Student: The target is an archaeal KEOPS complex Pcc1-like subunit: MKPESQLTFSFETHTEAAALGSVLRPEIKSDSRVKTMLEIKDSQLLLTINATDRNAFRSTVNSYARWIRLYEDIGGIE

The starting nanobody, numbered sequentially along its chain, is: QVQLVETGGGLVQAGGSLRLSCAASGNILSNLEVGWFRQAPGKQRELVAAIFLNGQTLYADSVKGRFTISRDNTKGSVYLQMNSLKPEDTAVYYCAAAEDLGDDDFKAYWGRGTQVTVSS

Here is the predicted structure of the unmutated complex.
């Protein structure tokens, strides 16, 4: 079984969700152990993370959480 | 104590290239996730690119295909290669690093920034 999860981030406005989405776009690599899809829906940012193994999955989830929090700390999200 | 130092900024004509470097004392960047932010006058600071420990990279839509973030583990440096520069890339560029502290906690480090100016 390959790990898959969808992380949903809700904001007050579409503009806040879209702003974060414009700077979190993963680069697509043909040999990636992780595939990440990002979608903006209304005021929500959805990340779908598929990984070939549990370690790649967990590290990727943690990395996105850190970068989202860092983005928030600099006032990118109100 | 970690101090991040950016180098490589400057003035360049549109269509040109610059390579920014981020280094830290003690060669610790090889074990941290690193990113580049930029802030233009009157705008919010925005993430430009980031490189994860597992090698995955992120790019802002505005720089995708033109900028490349990379890591040199031998020197403990992280680079941002900026090609096909446009006047709208003019900003102060900041290096930032994130240290995983465990238990869903982390610490962020920031450089002082380097100016990049792209003339038309």
């Amino acid at each position: 079984m390959k790990p898959e999860s969808q992380l949903t981030f809700s904001f007050e406005t579409h503009t806040e969700a879209a702003a974060l989405g414009s700077v979190l776009r993963p680069e697509i690599k043909s040999d990636s152990r992780v595939k990440t899809m990002l979608e903006i829906k209304d005021s929500q940012l959805l990340l779908t993370i598929n990984a070939t193994d549990r370690n790649a999955f967990r590290s990727t989830v943690n990395s996105y959480a850190r970068w989202i929090r860092l983005y928030e700390d600099i006032g990118g999200i109100e | 104590q970690v101090q991040l130092v950016e180098t490589g900024g400057g003035l360049v004509q549109a269509g040109g290239s610059l390579r920014l470097s981020c280094a830290a004392s003690g060669n610790i960047l090889s074990n941290l996730e690193v990113g580049w932010f930029r802030q233009a006058p009157g705008k919010q600071r925005e993430l430009v690119a980031a490189i994860f420990l597992n090698g995955q990279t992120l790019y802002a839509d505005s720089v995708k295909g033109r900028f490349t973030i990379s890591r040199d583990n031998t020197k403990g440096s992280v680079y941002l290669q900026m090609n096909s520069l446009k006047p709208e890339d003019t900003a102060v560029y900041y290096c930032a690093a994130a240290e995983d502290l465990g238990d869903d906690d982390f610490k962020a480090y920031w450089g002082r920034g380097t100016q990049v100016t792209v003339s038309s």

Tutor: Every structure and outcome here is a model's prediction of the interface, with nothing measured at the bench.

Student: What does Y59R, in the nanobody's CDR2, do?

Tutor: It makes a better predicted binder, which becomes the incumbent, the design to beat. Y59 lies against target E27 and makes a backbone hydrogen bond with target R25. Arginine keeps both, packs against R25 and adds a salt bridge to E27. That charge pairing probably explains the gain.

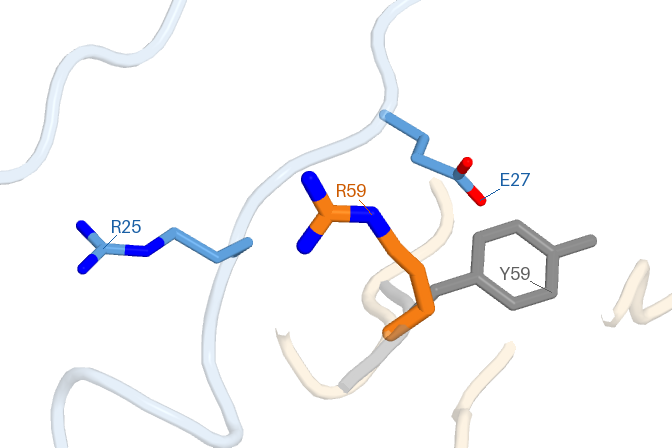
Y59R beside target R25 and E27, with the old side chain gray, the new one orange and target residues blue. The close-ups each come from a single predicted structure, whose polar contacts are dashed; the text goes by what most predictions agree on, which may be fewer bonds.

Student: And L58F, next door?

Tutor: It comes out far behind in the prediction. L58 nestles against target L24 and Y64, but with phenylalanine the model finds no convincing placement for the nanobody. The contacts don't show why.

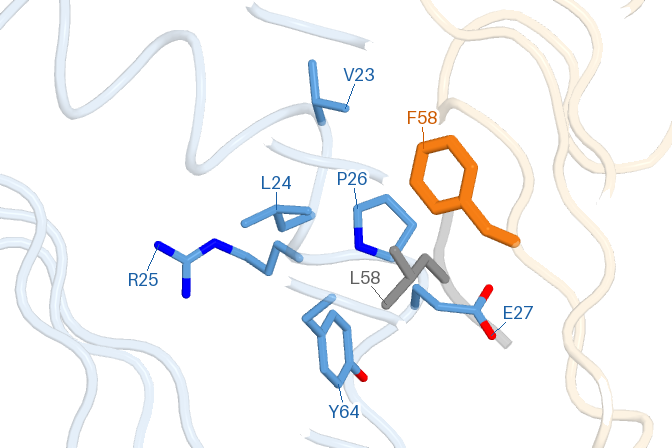
L58F with target L24, P26 and Y64.

Student: What about F106H in CDR3?

Tutor: That variant is much less likely to bind, by the model. F106 rests on R66, R69 and L70 of a target helix, and with histidine no reliable complex emerges. A polar ring may be a poor partner for leucine and the arginines' hydrocarbon stems.

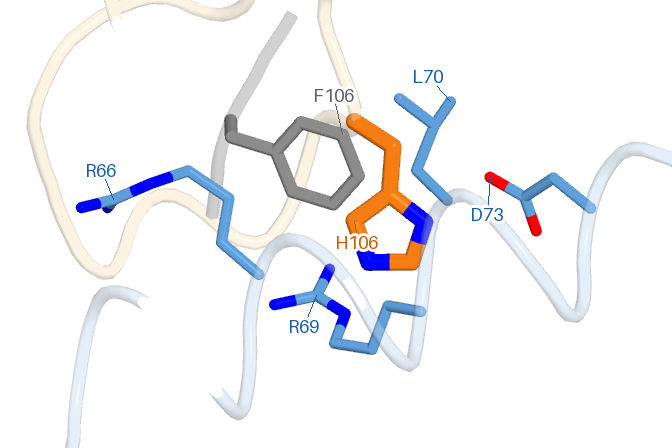
F106H laid onto the earlier pose, near target R66, R69 and L70.

Student: How does T57V in CDR2 fare?

Tutor: It is predicted to be deleterious. T57 shares a backbone hydrogen bond with target E27, whereas valine only grazes that residue, and the nanobody's R59 loses its backbone bond to target R25. The shapes are similar, so threonine's hydroxyl may help align this stretch with the target loop.

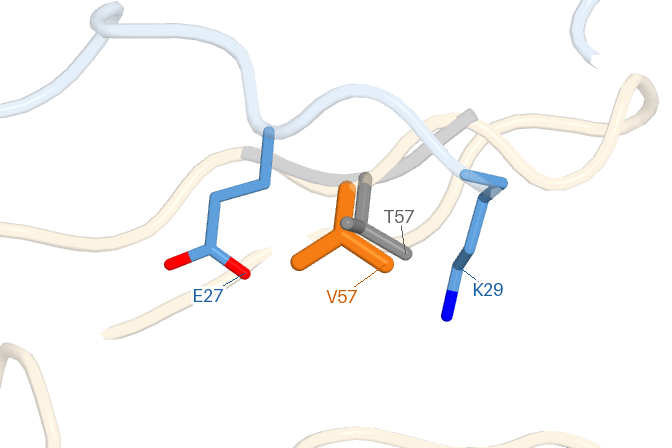
T57V with target E27 and K29.

Student: Suppose the step combines E33Q, A50V and F106Q?

Tutor: The result is a far poorer predicted binder. E33 in CDR1 hydrogen-bonds to target S63 and W67 and forms a salt bridge with R66, while A50 in CDR2 sits against W67. The changes remove a charge, add bulk and make position 106 polar. The binding arrangement becomes uncertain, with no single change identifiable as the cause.

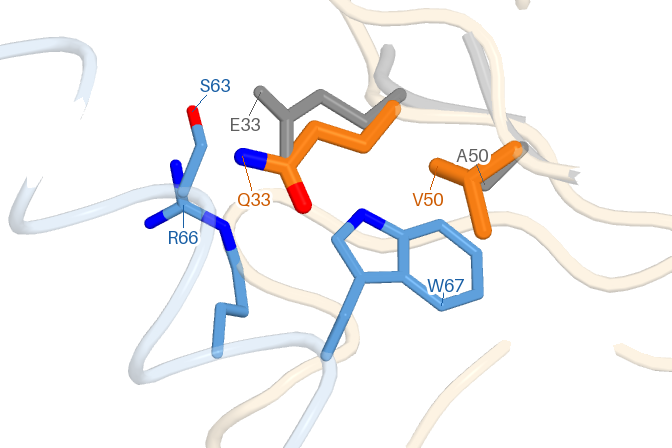
E33Q and A50V laid onto the earlier pose, near target S63, R66 and W67.

Student: What happens with R59P, D104W and F106Y?

Tutor: Together they are predicted to be strongly deleterious. Proline gives up the salt bridge to target E27 and has no backbone NH to donate. In CDR3, D104, whose backbone bonds to target R69, becomes much bulkier, and F106 gains a hydroxyl. Any of these might explain why the model cannot settle on a pose.

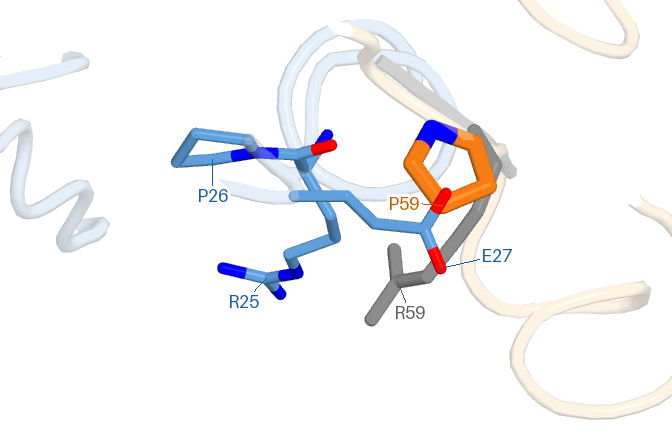
R59P laid onto the earlier pose, beside target R25, P26 and E27.

Student: And D100Y alone, in CDR3?

Tutor: It comes out behind in the prediction. D100 forms a salt bridge with target R66, where tyrosine can only pack. The nanobody also loses Q56's hydrogen bond to target T60 and A98's contact with R66, so the ring may disturb the wider fit.

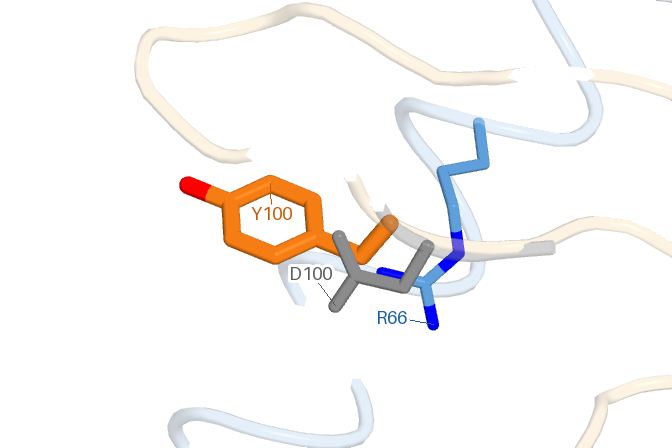
D100Y beside target R66.

Student: How about T57A, R59Y and A98W?

Tutor: By the model, this combination is far less likely to bind. It removes T57's hydroxyl and R59's charge near target E27, and puts a large ring where CDR3's small A98 meets target R66. No trustworthy pose remains to separate their effects.

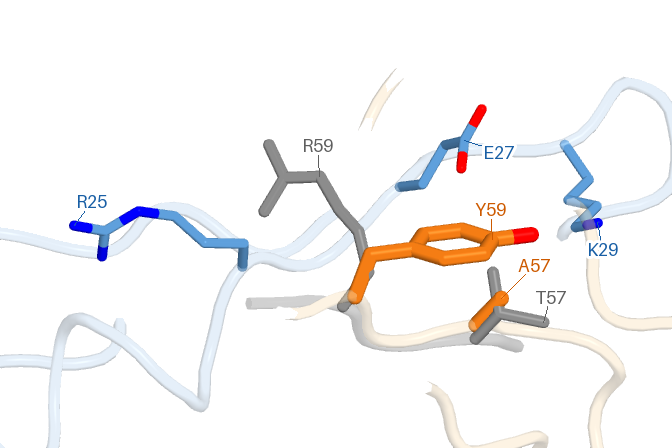
R59Y and T57A with target R25, E27 and K29.

Student: What do G35D, A50K and F106Y give?

Tutor: A much poorer predicted binder. G35 in CDR1 brushes target W67, and A50 packs against it. Larger, charged side chains could crowd that tryptophan, but the complex is too uncertain to tell, and F106Y may contribute.

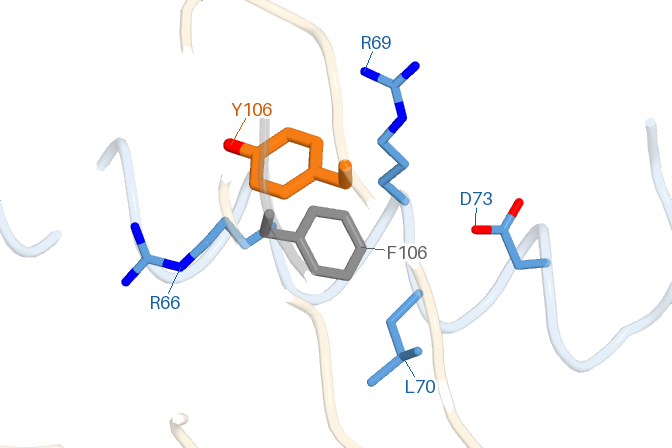
F106Y with target R66, R69 and L70.

Student: And V34L, F52H and N54R?

Tutor: They finish far behind in the prediction. The nanobody's V34 hardly reaches target W67, but in CDR2, F52 packs against S63, Y64 and W67, and N54 hydrogen-bonds to S59 and T60. The variant has no credible placement. Weaker aromatic packing or disrupted hydrogen bonds could be responsible.

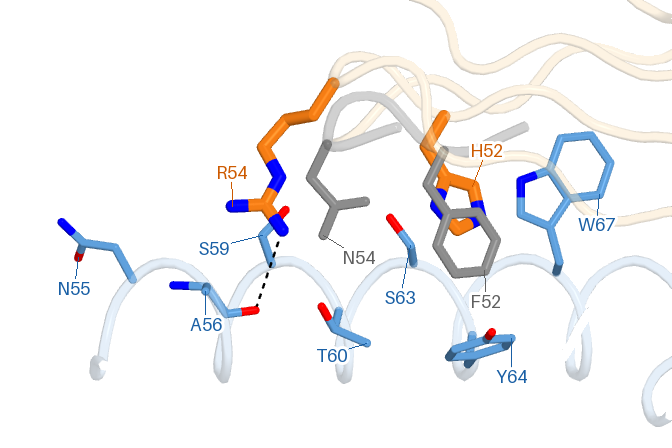
F52H and N54R with target S59, T60, S63, Y64 and W67.

Student: What of T57M, R59D and F106H?

Tutor: The set is predicted to be highly deleterious, and it yields no dependable pose. Methionine lacks T57's hydroxyl, and aspartate faces target E27 with a like charge. F106H already does this badly alone, so we learn little about the others.

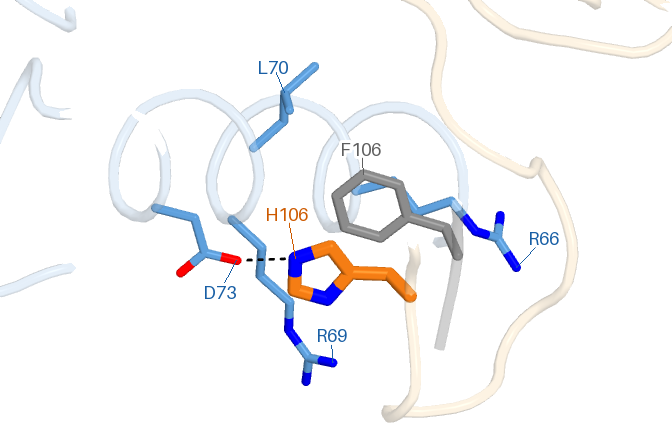
F106H with target R66, R69 and L70.

Student: How does D100W do?

Tutor: It is much less likely to bind, by the model. Tryptophan cannot replace the salt bridge to target R66, and the nanobody's position becomes unclear. As with tyrosine, a large ring may fit poorly here.

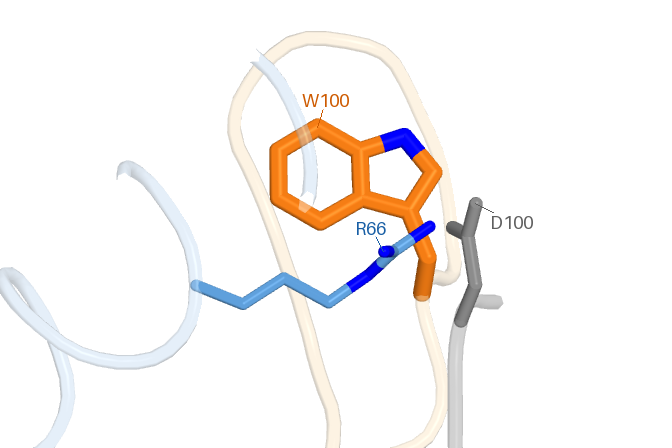
D100W beside target R66.

Student: What about Q56E, A98L and D104T?

Tutor: They come out ahead in the prediction and join R59 in the incumbent. In CDR2, E56 keeps the contact with target V34 and hydrogen-bonds to S32 instead of T60. Where A98 reaches only target R66, leucine also meets W67 and L70. T104 retains the backbone bond to target R69. Fuller hydrophobic packing is a plausible reason, but no change is tested separately.

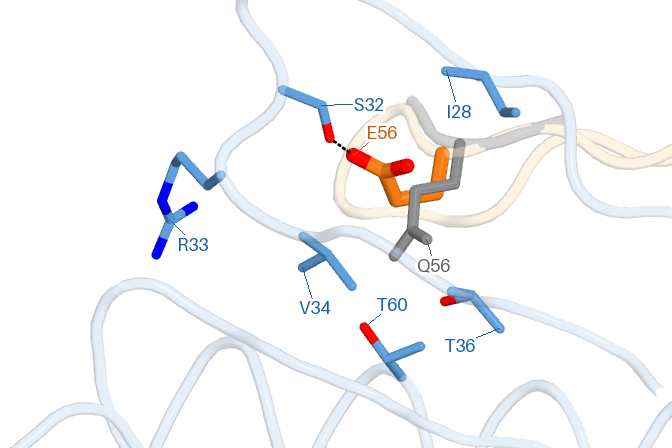
Q56E with target S32, V34 and T60.

Student: And L58F on this background?

Tutor: Here it is predicted to be beneficial, and it is carried forward. Phenylalanine keeps leucine's contacts with target L24 and Y64 and extends to W67, probably filling the hydrophobic patch better. The same change is strongly disfavored before Q56E, A98L and D104T, so its value depends on context, in a way the contacts don't explain.

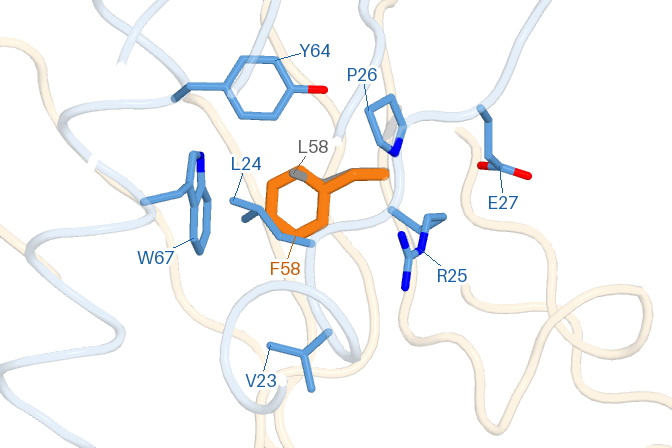
L58F with target L24, Y64 and W67.

Student: What does D100I do?

Tutor: It is predicted to be neutral, so the incumbent keeps D100. Isoleucine trades the salt bridge for packing against target R66. The charge thus looks dispensable here, and the trouble with tyrosine and tryptophan may be their bulk, though they appear on an earlier background.

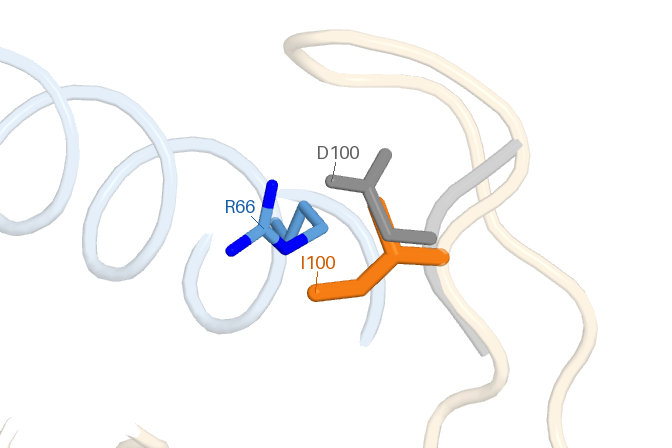
D100I beside target R66.

Student: And D103G, also in CDR3?

Tutor: It comes out about level in the prediction and is not kept. D103 only skims target N62 and R66, while glycine makes a backbone hydrogen bond to R66. The aspartate seems to contribute little, and the new bond brings no clear advantage.

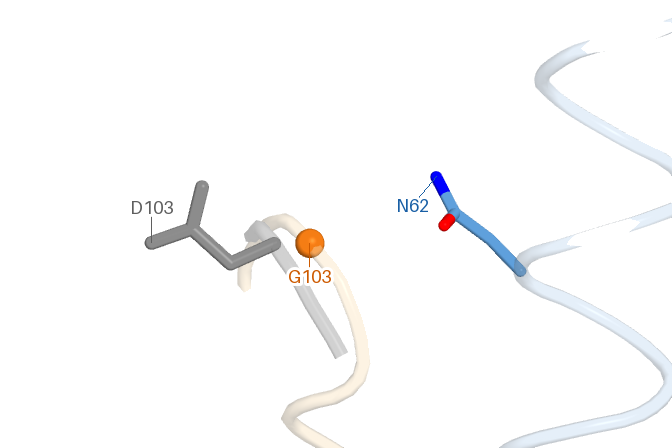
D103G near target N62.

Student: How do A50M, F58L and F106I fare?

Tutor: They make a poorer predicted binder. M50 still packs against target W67. L58 keeps target L24 and Y64 and picks up R25 and P26, but loses W67. I106 keeps target R66 and R69 but loses L70. Elsewhere, the nanobody's D61 gains packing on R25, and L98 on L70. Reversing L58F probably costs something, though the shares can't be separated.

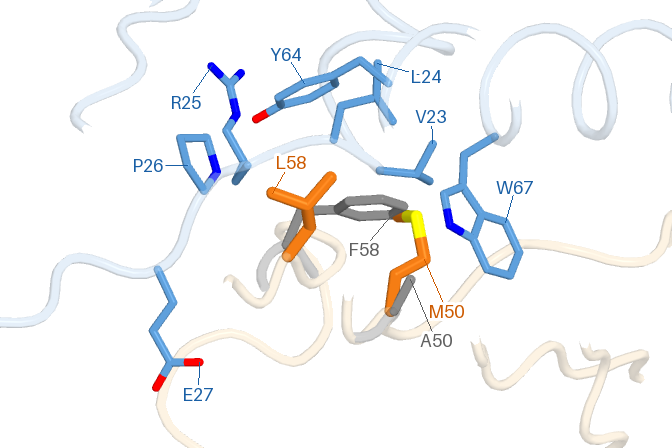
F58L and A50M with target L24, R25, P26, Y64 and W67.

Student: What about N54D?

Tutor: It falls far behind in the prediction, with no well-defined complex. N54 hydrogen-bonds to target S59 and T60. Aspartate has nearly the same shape but is charged and cannot donate a side-chain hydrogen bond, which suggests that this spot needs the neutral amide.

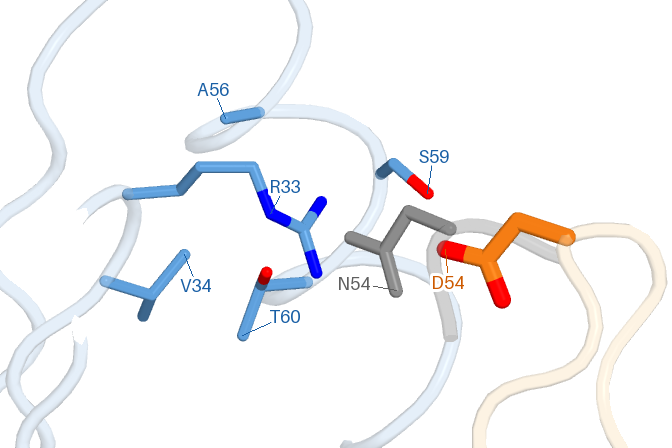
N54D with target S59 and T60.

Student: And F58R, R59Y and D105N?

Tutor: That variant is far less likely to bind, by the model, and it adopts a different pose. F58's packing on target L24, Y64 and W67 gives way to glancing contacts with I68, R69 and L70. Y59 has no stable partner, and CDR3's D105 exchanges its salt bridge to target R69 for a faint touch on T8. Losing hydrophobic packing and charge pairs together probably undoes the original fit.

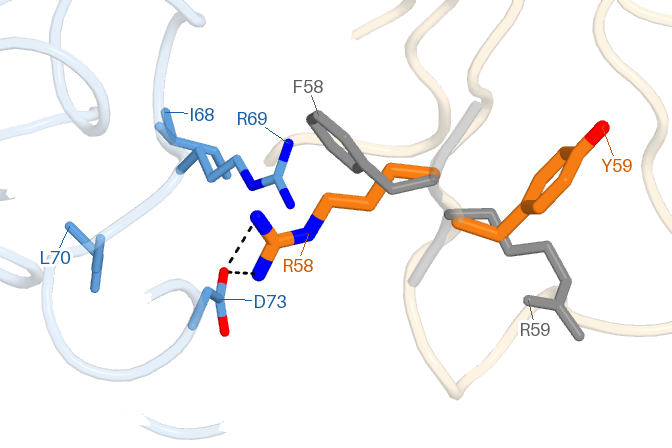
F58R and R59Y, with the old binder laid onto the new pose, near target I68, R69 and L70.

Student: Which design is best overall?

Tutor: The one carrying Q56E, L58F, Y59R, A98L and D104T. It is a far better predicted binder than the start, although the model is only moderately confident of its interface.

Its sequence is: QVQLVETGGGLVQAGGSLRLSCAASGNILSNLEVGWFRQAPGKQRELVAAIFLNGETFRADSVKGRFTISRDNTKGSVYLQMNSLKPEDTAVYYCAALEDLGDTDFKAYWGRGTQVTVSS

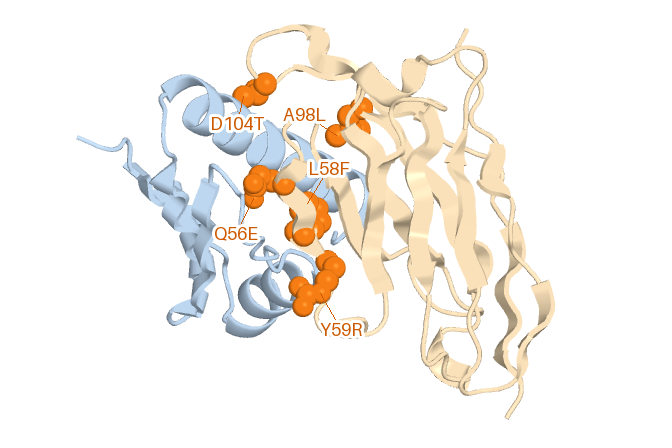
The final complex, with the target pale blue, the binder pale orange and side chains that differ from the start as orange spheres.

Student: So what does this target want from a binder?

Tutor: The predictions favor hydrophobic cover for target Y64, W67, L70 and I74. The nanobody supplies it through A50, F52, L98, F106 and, in the right context, F58, along with framework F37, L47 and W110.

Around that core, they favor polar partners. The nanobody's T57, R59 and D61 pair their backbones with target E27, R25 and S22, and R59 adds a positive charge for E27. Neutral N54 suits target S59 and T60. Acidic E33, D100 and D105 meet target R66 and R69, although position 100 also accepts isoleucine and 103 tolerates glycine.

The predictions argue against large aromatics at 100, histidine at 106, aspartate at 54 and valine at 57. Charged residues near target W67 look risky too, though that evidence comes only from combined changes.